The starting design is a 90-residue helical minibinder modelled against a bacterial RimJ/RimL family protein N-acetyltransferase. Every structure and binding verdict here comes from computation, not from experiment.

Target: MRLRPYVHSRDFDAIKEWVADERTNAMWSANHAPFPMEKDAFSDFLTAMYDKHGDCPFVAVTDEGETVGFICTSINMESNEAMLAFVIVDPAQRGKGYGKEMIELTARYCFEILKAEAVQLNVFTVNERARKCYESAGFAERHTTPDAFPYGDELWGRCNMVKKNQ

Starting binder: MTKEEEFKELFGSLGQEFVDTIVRNMIRGAKTDKILFKRIMSFVYYLIEAGVPHDEIISLLKSFKGKLKNESDKRVVQSAIEAAKKLEKQ

Predicted structure:
Amino acid sequence: MRLRPYVHSRDFDAIKEWVADERTNAMWSANHAPFPMEKDAFSDFLTAMYDKHGDCPFVAVTDEGETVGFICTSINMESNEAMLAFVIVDPAQRGKGYGKEMIELTARYCFEILKAEAVQLNVFTVNERARKCYESAGFAERHTTPDAFPYGDELWGRCNMVKKNQ
Amino acid sequence: MTKEEEFKELFGSLGQEFVDTIVRNMIRGAKTDKILFKRIMSFVYYLIEAGVPHDEIISLLKSFKGKLKNESDKRVVQSAIEAAKKLEKQ
């Protein structure tokens, strides 16, 4: 598996296919991404996330050339902490270890090239699969904000997780 | 593991899109031009250690600079280009 930059003309259709319903969009983007996902609106969303948060989009590609994941990175060089955001793996490719592998590769990029001392992310408490995946990649809970995100009649907690450069 | 081996494991090969994305990540991460310059130069040294020719690094940075609109960011990238040229002459 390797990382490469997201290319909007090549990769948009895959992301649209993976983010197939409103609940997935909410878990993935906290509803910052538009749903239904449209090509031009998604390009504007990515530009806005770069301008606001410094998010840079990558895709994960298998050795066979299949695009199986999407992830954004940002860094704060005052704290030397990188952040992972908008993390998703192709739902049809689950159970193959691609999520763990993508997160491990992206953390190495943050440590070795961006010179981060730590990598953080946020994940909703209801997303147990993603939390277990991040734990397997060496992330540990730093703190949890209960009832941080309303989704219909539900209230989702938000967990901050950290991997240190060691 | 060598820097060349590490780079190949992460990205496979170097290209303009990789340099553009990595330096854009650094631009938004840095509070000051001094911090930005230091991080770009750290990346330049990483690429040199990975066996990328100096002229290729300079060409990739020049092309990236041409895409920038912010004058302060342009000046920092230009300073990194000039520093990379001085390293080549050593």
């Amino acid at each position: 598996m390797r990382l490469r930059p997201y290319v909007h003309s090549r990769d948009f259709d895959a992301i649209k296919e993976w983010v197939a319903d409103e609940r997935t969009n909410a878990m993935w983007s906290a509803n910052h991404a538009p749903f239904p996902m449209e090509k031009d609106a998604f390009s504007d969303f990515l530009t806005a996330m770069y301008d606001k948060h410094g998010d840079c989009p990558f895709v994960a590609v298998t050795d066979e050339g299949e695009t199986v994941g999407f992830i954004c990175t940002s860094i704060n060089m005052e704290s030397n902490e990188a952040m992972l955001a908008f993390v998703i793996v192709d739902p049809a490719q689950r159970g193959k270890g691609y999520g763990k592998e993508m997160i491990e590769l992206t953390a190495r990029y943050c440590f070795e090239i961006l010179k981060a001392e730590a990598v953080q992310l946020n994940v909703f408490t209801v997303n147990e699969r993603a939390r277990k995946c991040y734990e397997s990649a060496g992330f540990a809970e730093r703190h949890t904000t209960p009832d941080a995100f309303p989704y219909g009649d539900e209230l989702w907690g938000r967990c901050n997780m950290v991997k240190k450069n060691q | 593991m060598t820097k060349e081996e590490e780079f190949k494991e992460l990205f496979g090969s170097l290209g303009q899109e990789f340099v553009d994305t990595i330096v854009r990540n650094m631009i938004r991460g840095a509070k000051t031009d001094k911090i930005l310059f230091k991080r770009i130069m750290s990346f330049v040294y990483y690429l040199i250690e990975a066996g990328v020719p100096h002229d290729e690094i300079i060409s990739l940075l020049k092309s990236f600079k041409g895409k920038l609109k912010n004058e302060s960011d342009k000046r920092v990238v230009q300073s990194a280009i000039e520093a990379a040229k001085k390293l080549e002459k050593q």

Binder helix 1 sets Leu10 and Phe11 against a patch formed by target Leu3, Leu105, Arg108, Tyr109 and Ile113. Helix 2 runs from target Pro5 and Phe58 toward Tyr50 and Met77, and helix 3 covers target Met77 and Ile113. All edits are to the binder, and each variant is built on, and compared with, the best design so far.

Per the model, p.Met26Phe with p.Gly29Thr probably lowers affinity sharply. Met26 rests against target Met77 and Leu114, which the phenylalanine only grazes. Gly29 makes a backbone hydrogen bond with target Met77; threonine touches that residue and target Ile75 but loses the bond. The close approach may leave little room for bulk, though either edit could be responsible.

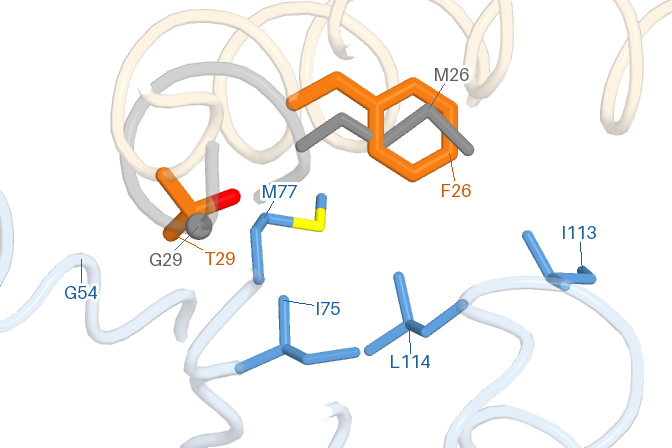
The p.Met26Phe and p.Gly29Thr edits, old side chains gray and new ones orange, with target Ile75, Met77 and Leu114 in blue. Each close-up shows one of several predicted models, with close polar atoms joined by dashes; only those that persist from model to model count as bonds in the text.

For p.Thr21Gly, the predicted consequence is a large loss of binding. Thr21 sits against target Pro5 and Phe58, and with glycine there the binder cannot be placed reliably. Glycine removes the contacting side chain and also tends to loosen a helix, so both effects may contribute.

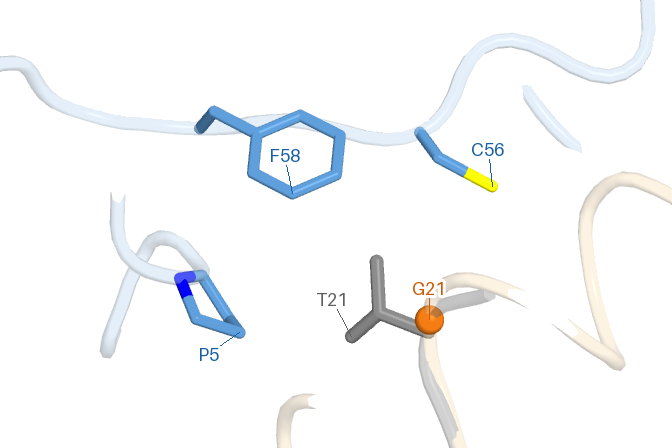
The p.Thr21Gly variant laid onto the earlier pose, with target Pro5, Cys56 and Phe58.

The edit p.Phe11Leu appears to impair modelled binding severely. The phenyl ring spans target Leu3, Tyr109 and Ile113, whereas leucine reaches only Ile113. Hydrophobicity alone seems insufficient here without the ring's size and shape.

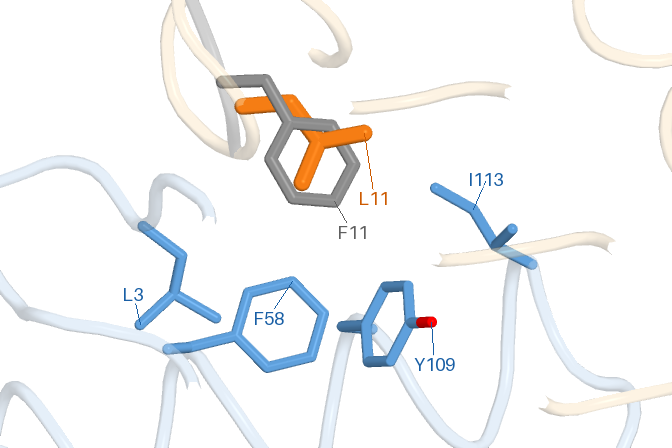
The p.Phe11Leu edit beside target Leu3, Phe58, Tyr109 and Ile113.

By the model's estimate, p.Leu10Met probably boosts affinity, and it is carried forward. Methionine keeps the backbone hydrogen bond to target Leu3 and the contact with target Arg108, but gives up target Leu105. Its flexible chain might settle more easily, but the contacts do not explain the gain.

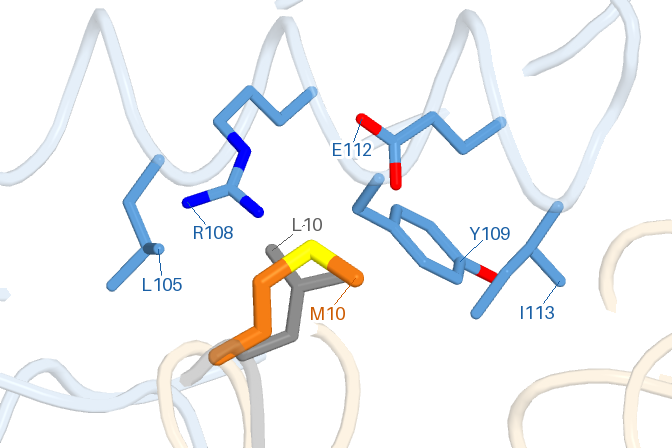
The p.Leu10Met edit beside target Leu105, Arg108 and Tyr109.

Pairing the reversal p.Met10Leu with p.Gly15Ser makes no clear difference to predicted binding, so Met10 stays. Leucine recovers target Leu105, and binder position 15, in a loop, has no consistent target contact as either residue. Methionine's advantage may be fragile, or the serine may offset its removal.

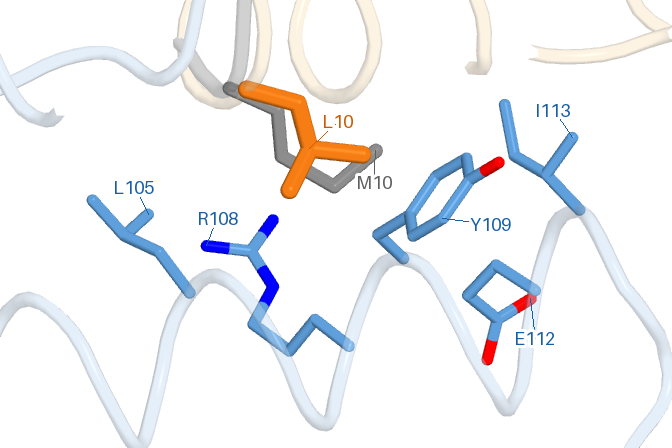
The p.Met10Leu edit with target Leu105, Arg108 and Tyr109.

The edit p.Leu60His appears to have no real effect on computed binding and is not kept. This position is on helix 4, where neither side chain steadily engages the target, which probably explains the tolerance.

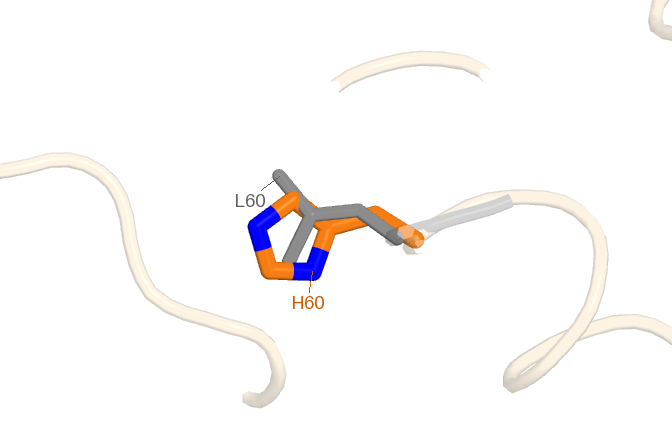
The p.Leu60His edit, with no target residue near enough to draw.

Together, p.Arg24Val, p.Ser42Trp and p.Tyr46Arg are predicted to lower affinity greatly. Beforehand, Arg24 lies against target Tyr50 and bonds to it through the backbone, Ser42 skims target Lys115, and Tyr46 covers target Ile113. The variant has no dependable placement. A β-branched residue in a helix, added bulk and a charge beside a hydrophobic patch are all plausible causes.

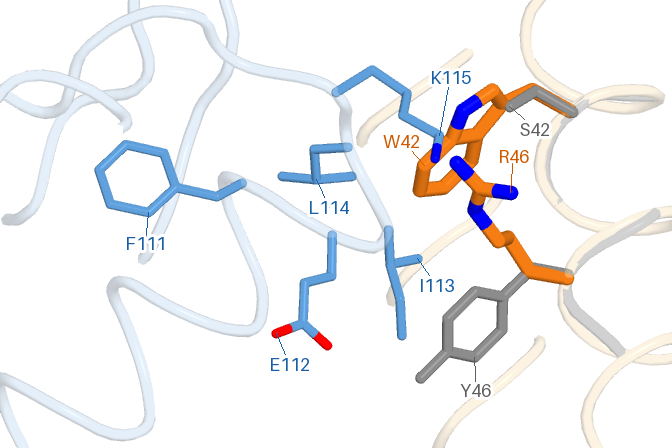
The p.Tyr46Arg and p.Ser42Trp edits laid onto the earlier pose, with target Glu112, Ile113 and Lys115.

With p.Asn25His, p.Arg39Met and p.Tyr46Met, the expected result for complex formation is a large loss. Asn25 hydrogen-bonds to target Gly54, Thr73 and Tyr109, Arg39 bonds to target Asn80 and the Leu114 backbone, and Tyr46 leans on target Ile113. The model finds no trustworthy arrangement afterward. Methionine cannot replace arginine's bonds and histidine may be too large for its site, but no edit is isolated.

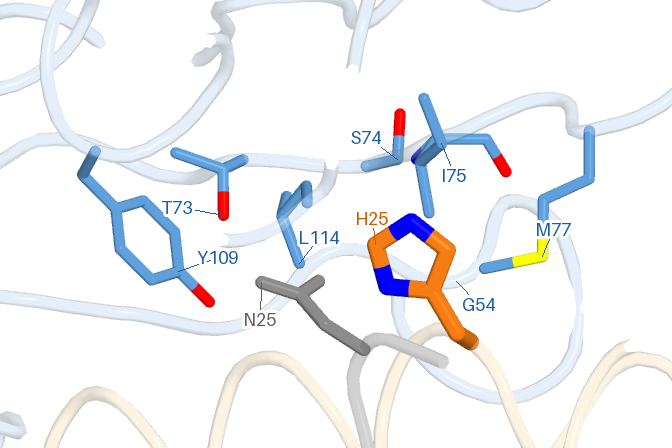
The p.Asn25His edit laid onto the earlier pose, among target Gly54, Thr73, Tyr109 and Leu114.

The combination of p.Phe11Ile, p.Met26Ile and p.Lys31Glu appears to impair predicted binding badly. Like leucine before it, Ile11 holds only target Ile113. Ile26 loses target Met77 and merely brushes Leu114. Lys31 lies against target Glu78, while Glu31 contacts target Met77 instead, perhaps avoiding a like charge. Binder helix 1 also loses its backbone bond to target Leu3 and trades one salt bridge to target Arg108 for another.

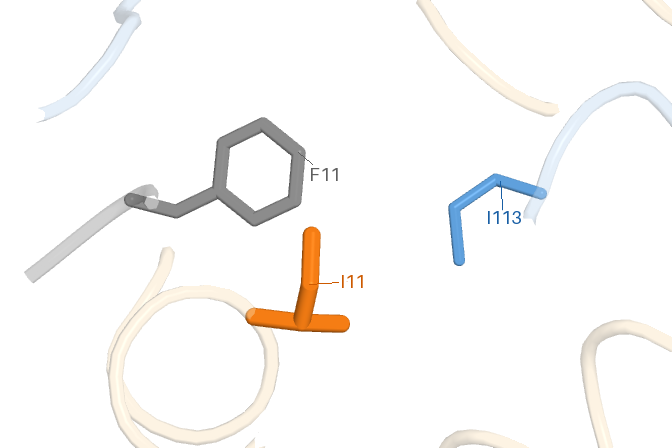
The p.Phe11Ile edit beside target Ile113, with the old binder laid onto the new pose.

Per the model, p.Met10Gln with p.Phe18Tyr probably weakens binding by a wide margin. Tyr18 keeps the ring's contacts with target Arg4 and Pro5 and adds a hydrogen bond to the target Leu3 backbone. Gln10, however, loses its own backbone bond there and touches target Leu105 instead of Arg108, and binder Glu9 loses its salt bridge to that arginine. A polar amide may suit this greasy patch poorly, though the tyrosine could share the blame.

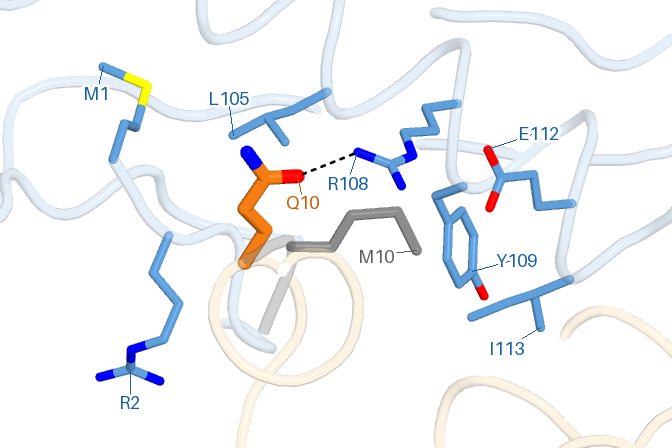
The p.Met10Gln edit with target Leu105, Arg108 and Tyr109.

For p.Thr21Phe, p.Asn25Ser and p.Ser42Asp, the predicted consequence is a gain in binding, and all three are carried forward. Phe21 retains target Pro5 and Phe58 and extends over Cys56 and Pro57. Ser25 gives up the asparagine's hydrogen bonds for glancing contacts, while Asp42, like the serine it replaces, only skims target Lys115. Binder Met10 also picks up target Tyr109 and Ile113. Broader hydrophobic coverage is a reasonable explanation and fits the glycine result at position 21, but the credit belongs to the set.

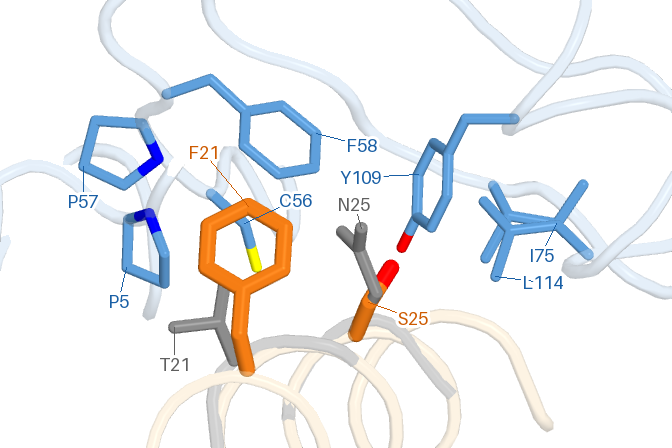
The p.Asn25Ser and p.Thr21Phe edits with target Pro5, Cys56, Pro57, Phe58 and Tyr109.

Combining p.Met10Leu with p.Phe18Leu appears to improve modelled binding, and this becomes the best design so far. Leu10 keeps the backbone bond and exchanges target Ile113 for Leu105. Leu18 stays on target Pro5 but releases Arg4. Elsewhere, binder Arg28 gains a hydrogen bond to the target Lys52 backbone, and binder Arg39 meets target Lys115. A smaller residue at 18 might fit better one turn from Phe21, but the two edits cannot be separated.

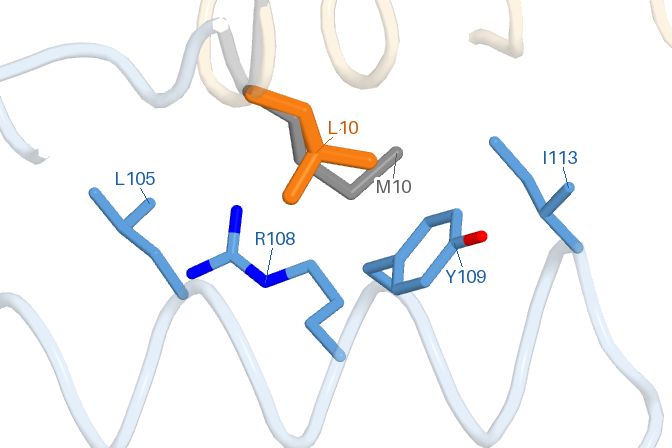
The p.Met10Leu edit among target Leu105, Arg108, Tyr109 and Ile113.

According to the model, p.Arg39Lys probably leaves affinity about the same, and arginine stays. Lysine loses target Lys115 but preserves the contact with target Met77 and the hydrogen bond to Asn80. Either long, positive hydrogen-bond donor seems adequate at this helix 3 position.

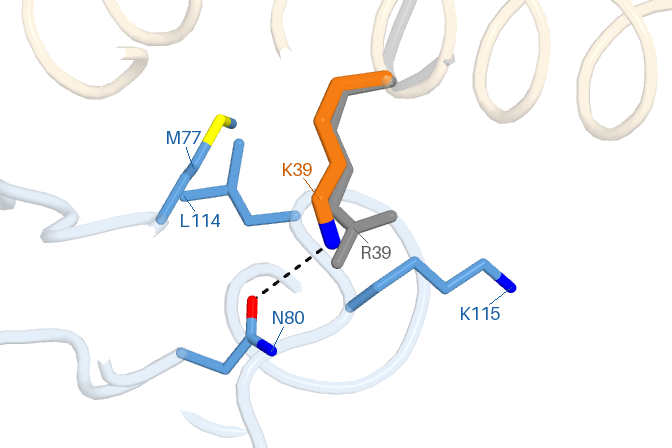
The p.Arg39Lys edit beside target Met77, Asn80 and Lys115.

The computed result of p.Phe11Asn with p.Arg24Leu is a large loss of binding. Leu24 maintains arginine's interactions with target Tyr50. Asn11 abandons target Leu3, Phe58 and Tyr109 and hardly reaches Ile113. The binder shifts, and its Lys3 loses a salt bridge to target Glu112. Given what leucine alone does at position 11, the missing ring is the likelier cause.

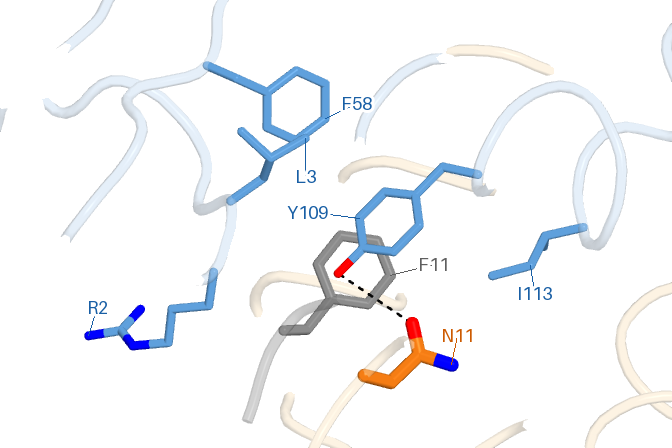
The p.Phe11Asn edit with target Leu3, Phe58, Tyr109 and Ile113.

The reversal p.Asp42Ser appears to have little or no effect on predicted binding, so aspartate remains. Asp42 now rests against target Lys115; serine makes only faint contact, and binder Arg39 loses touch with that lysine too. Despite the complementary charges, the aspartate seems to contribute little here.

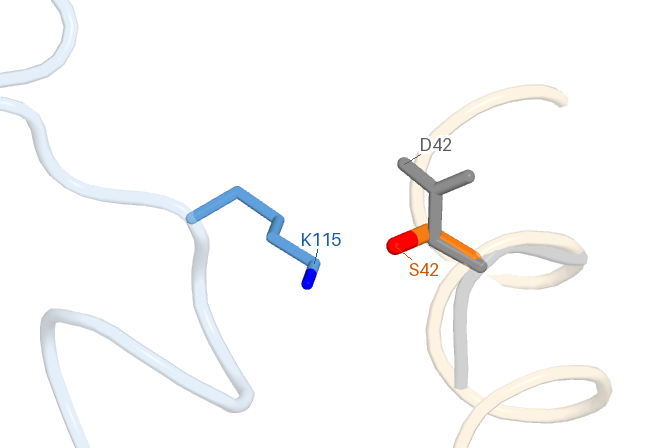
The p.Asp42Ser edit beside target Lys115.

Per the model, p.Ile22Thr with p.Ile35Asp probably lowers affinity, and neither is kept. Ile22 nestles against target Tyr109 and Ile113, whereas threonine offers a hydrogen bond to Tyr109 instead. Asp35 largely loses isoleucine's contact with target Met77. Both edits put polar groups against hydrophobic surface, and the new bond apparently does not repay that cost.

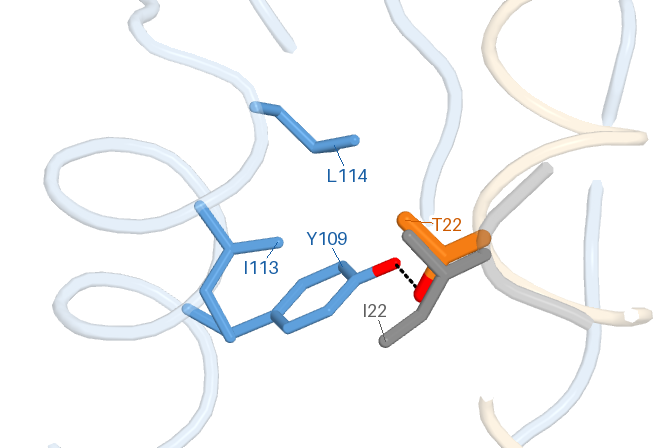
The p.Ile22Thr edit with target Tyr109, Ile113 and Leu114.

The best design overall carries p.Phe18Leu, p.Thr21Phe, p.Asn25Ser and p.Ser42Asp, with position 10 back at leucine. It is predicted to bind far better than the start, and its interface is modelled with confidence.

Final binder: MTKEEEFKELFGSLGQELVDFIVRSMIRGAKTDKILFKRIMDFVYYLIEAGVPHDEIISLLKSFKGKLKNESDKRVVQSAIEAAKKLEKQ

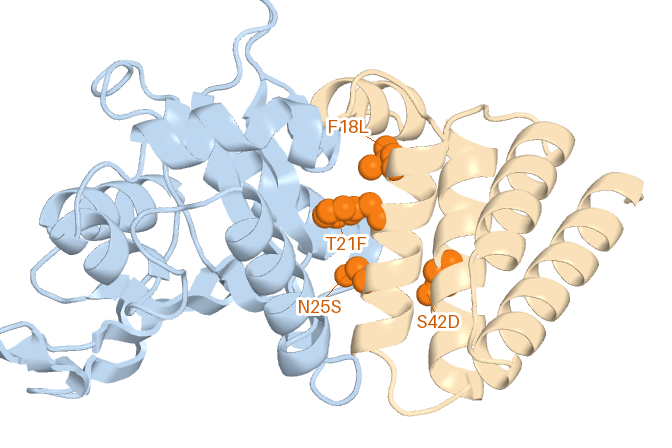
The whole final complex, target pale blue and binder pale orange, with side chains that differ from the start as orange spheres.

For this target, the predictions favor a continuous hydrophobic face across binder helices 1 and 2. Phe11 is the clearest preference: it bridges target Leu3, Phe58, Tyr109 and Ile113, and every variant replacing it fares far worse. Beside it, position 10 suits leucine or methionine, with its backbone bonded to target Leu3. The favored helix 2 has Phe21 over target Pro5 and Cys56 through Phe58, supported by Leu18, Ile22 and Met26, with Gly29 bonded to the backbone of target Met77. On helix 3, it keeps company with hydrophobic Ile35, Phe43 and Tyr46, though none of these is tested alone.

Several polar positions look more forgiving. Binder position 39 accepts arginine or lysine, 42 accepts aspartate or serine, and 25 can be a small serine, at least alongside Phe21. The predictions argue against shrinking position 11 or putting glycine at 21. More tentatively, because those edits come in groups, they also disfavor polar residues at 10, 22 and 35, replacing Met26, and adding a side chain at 29.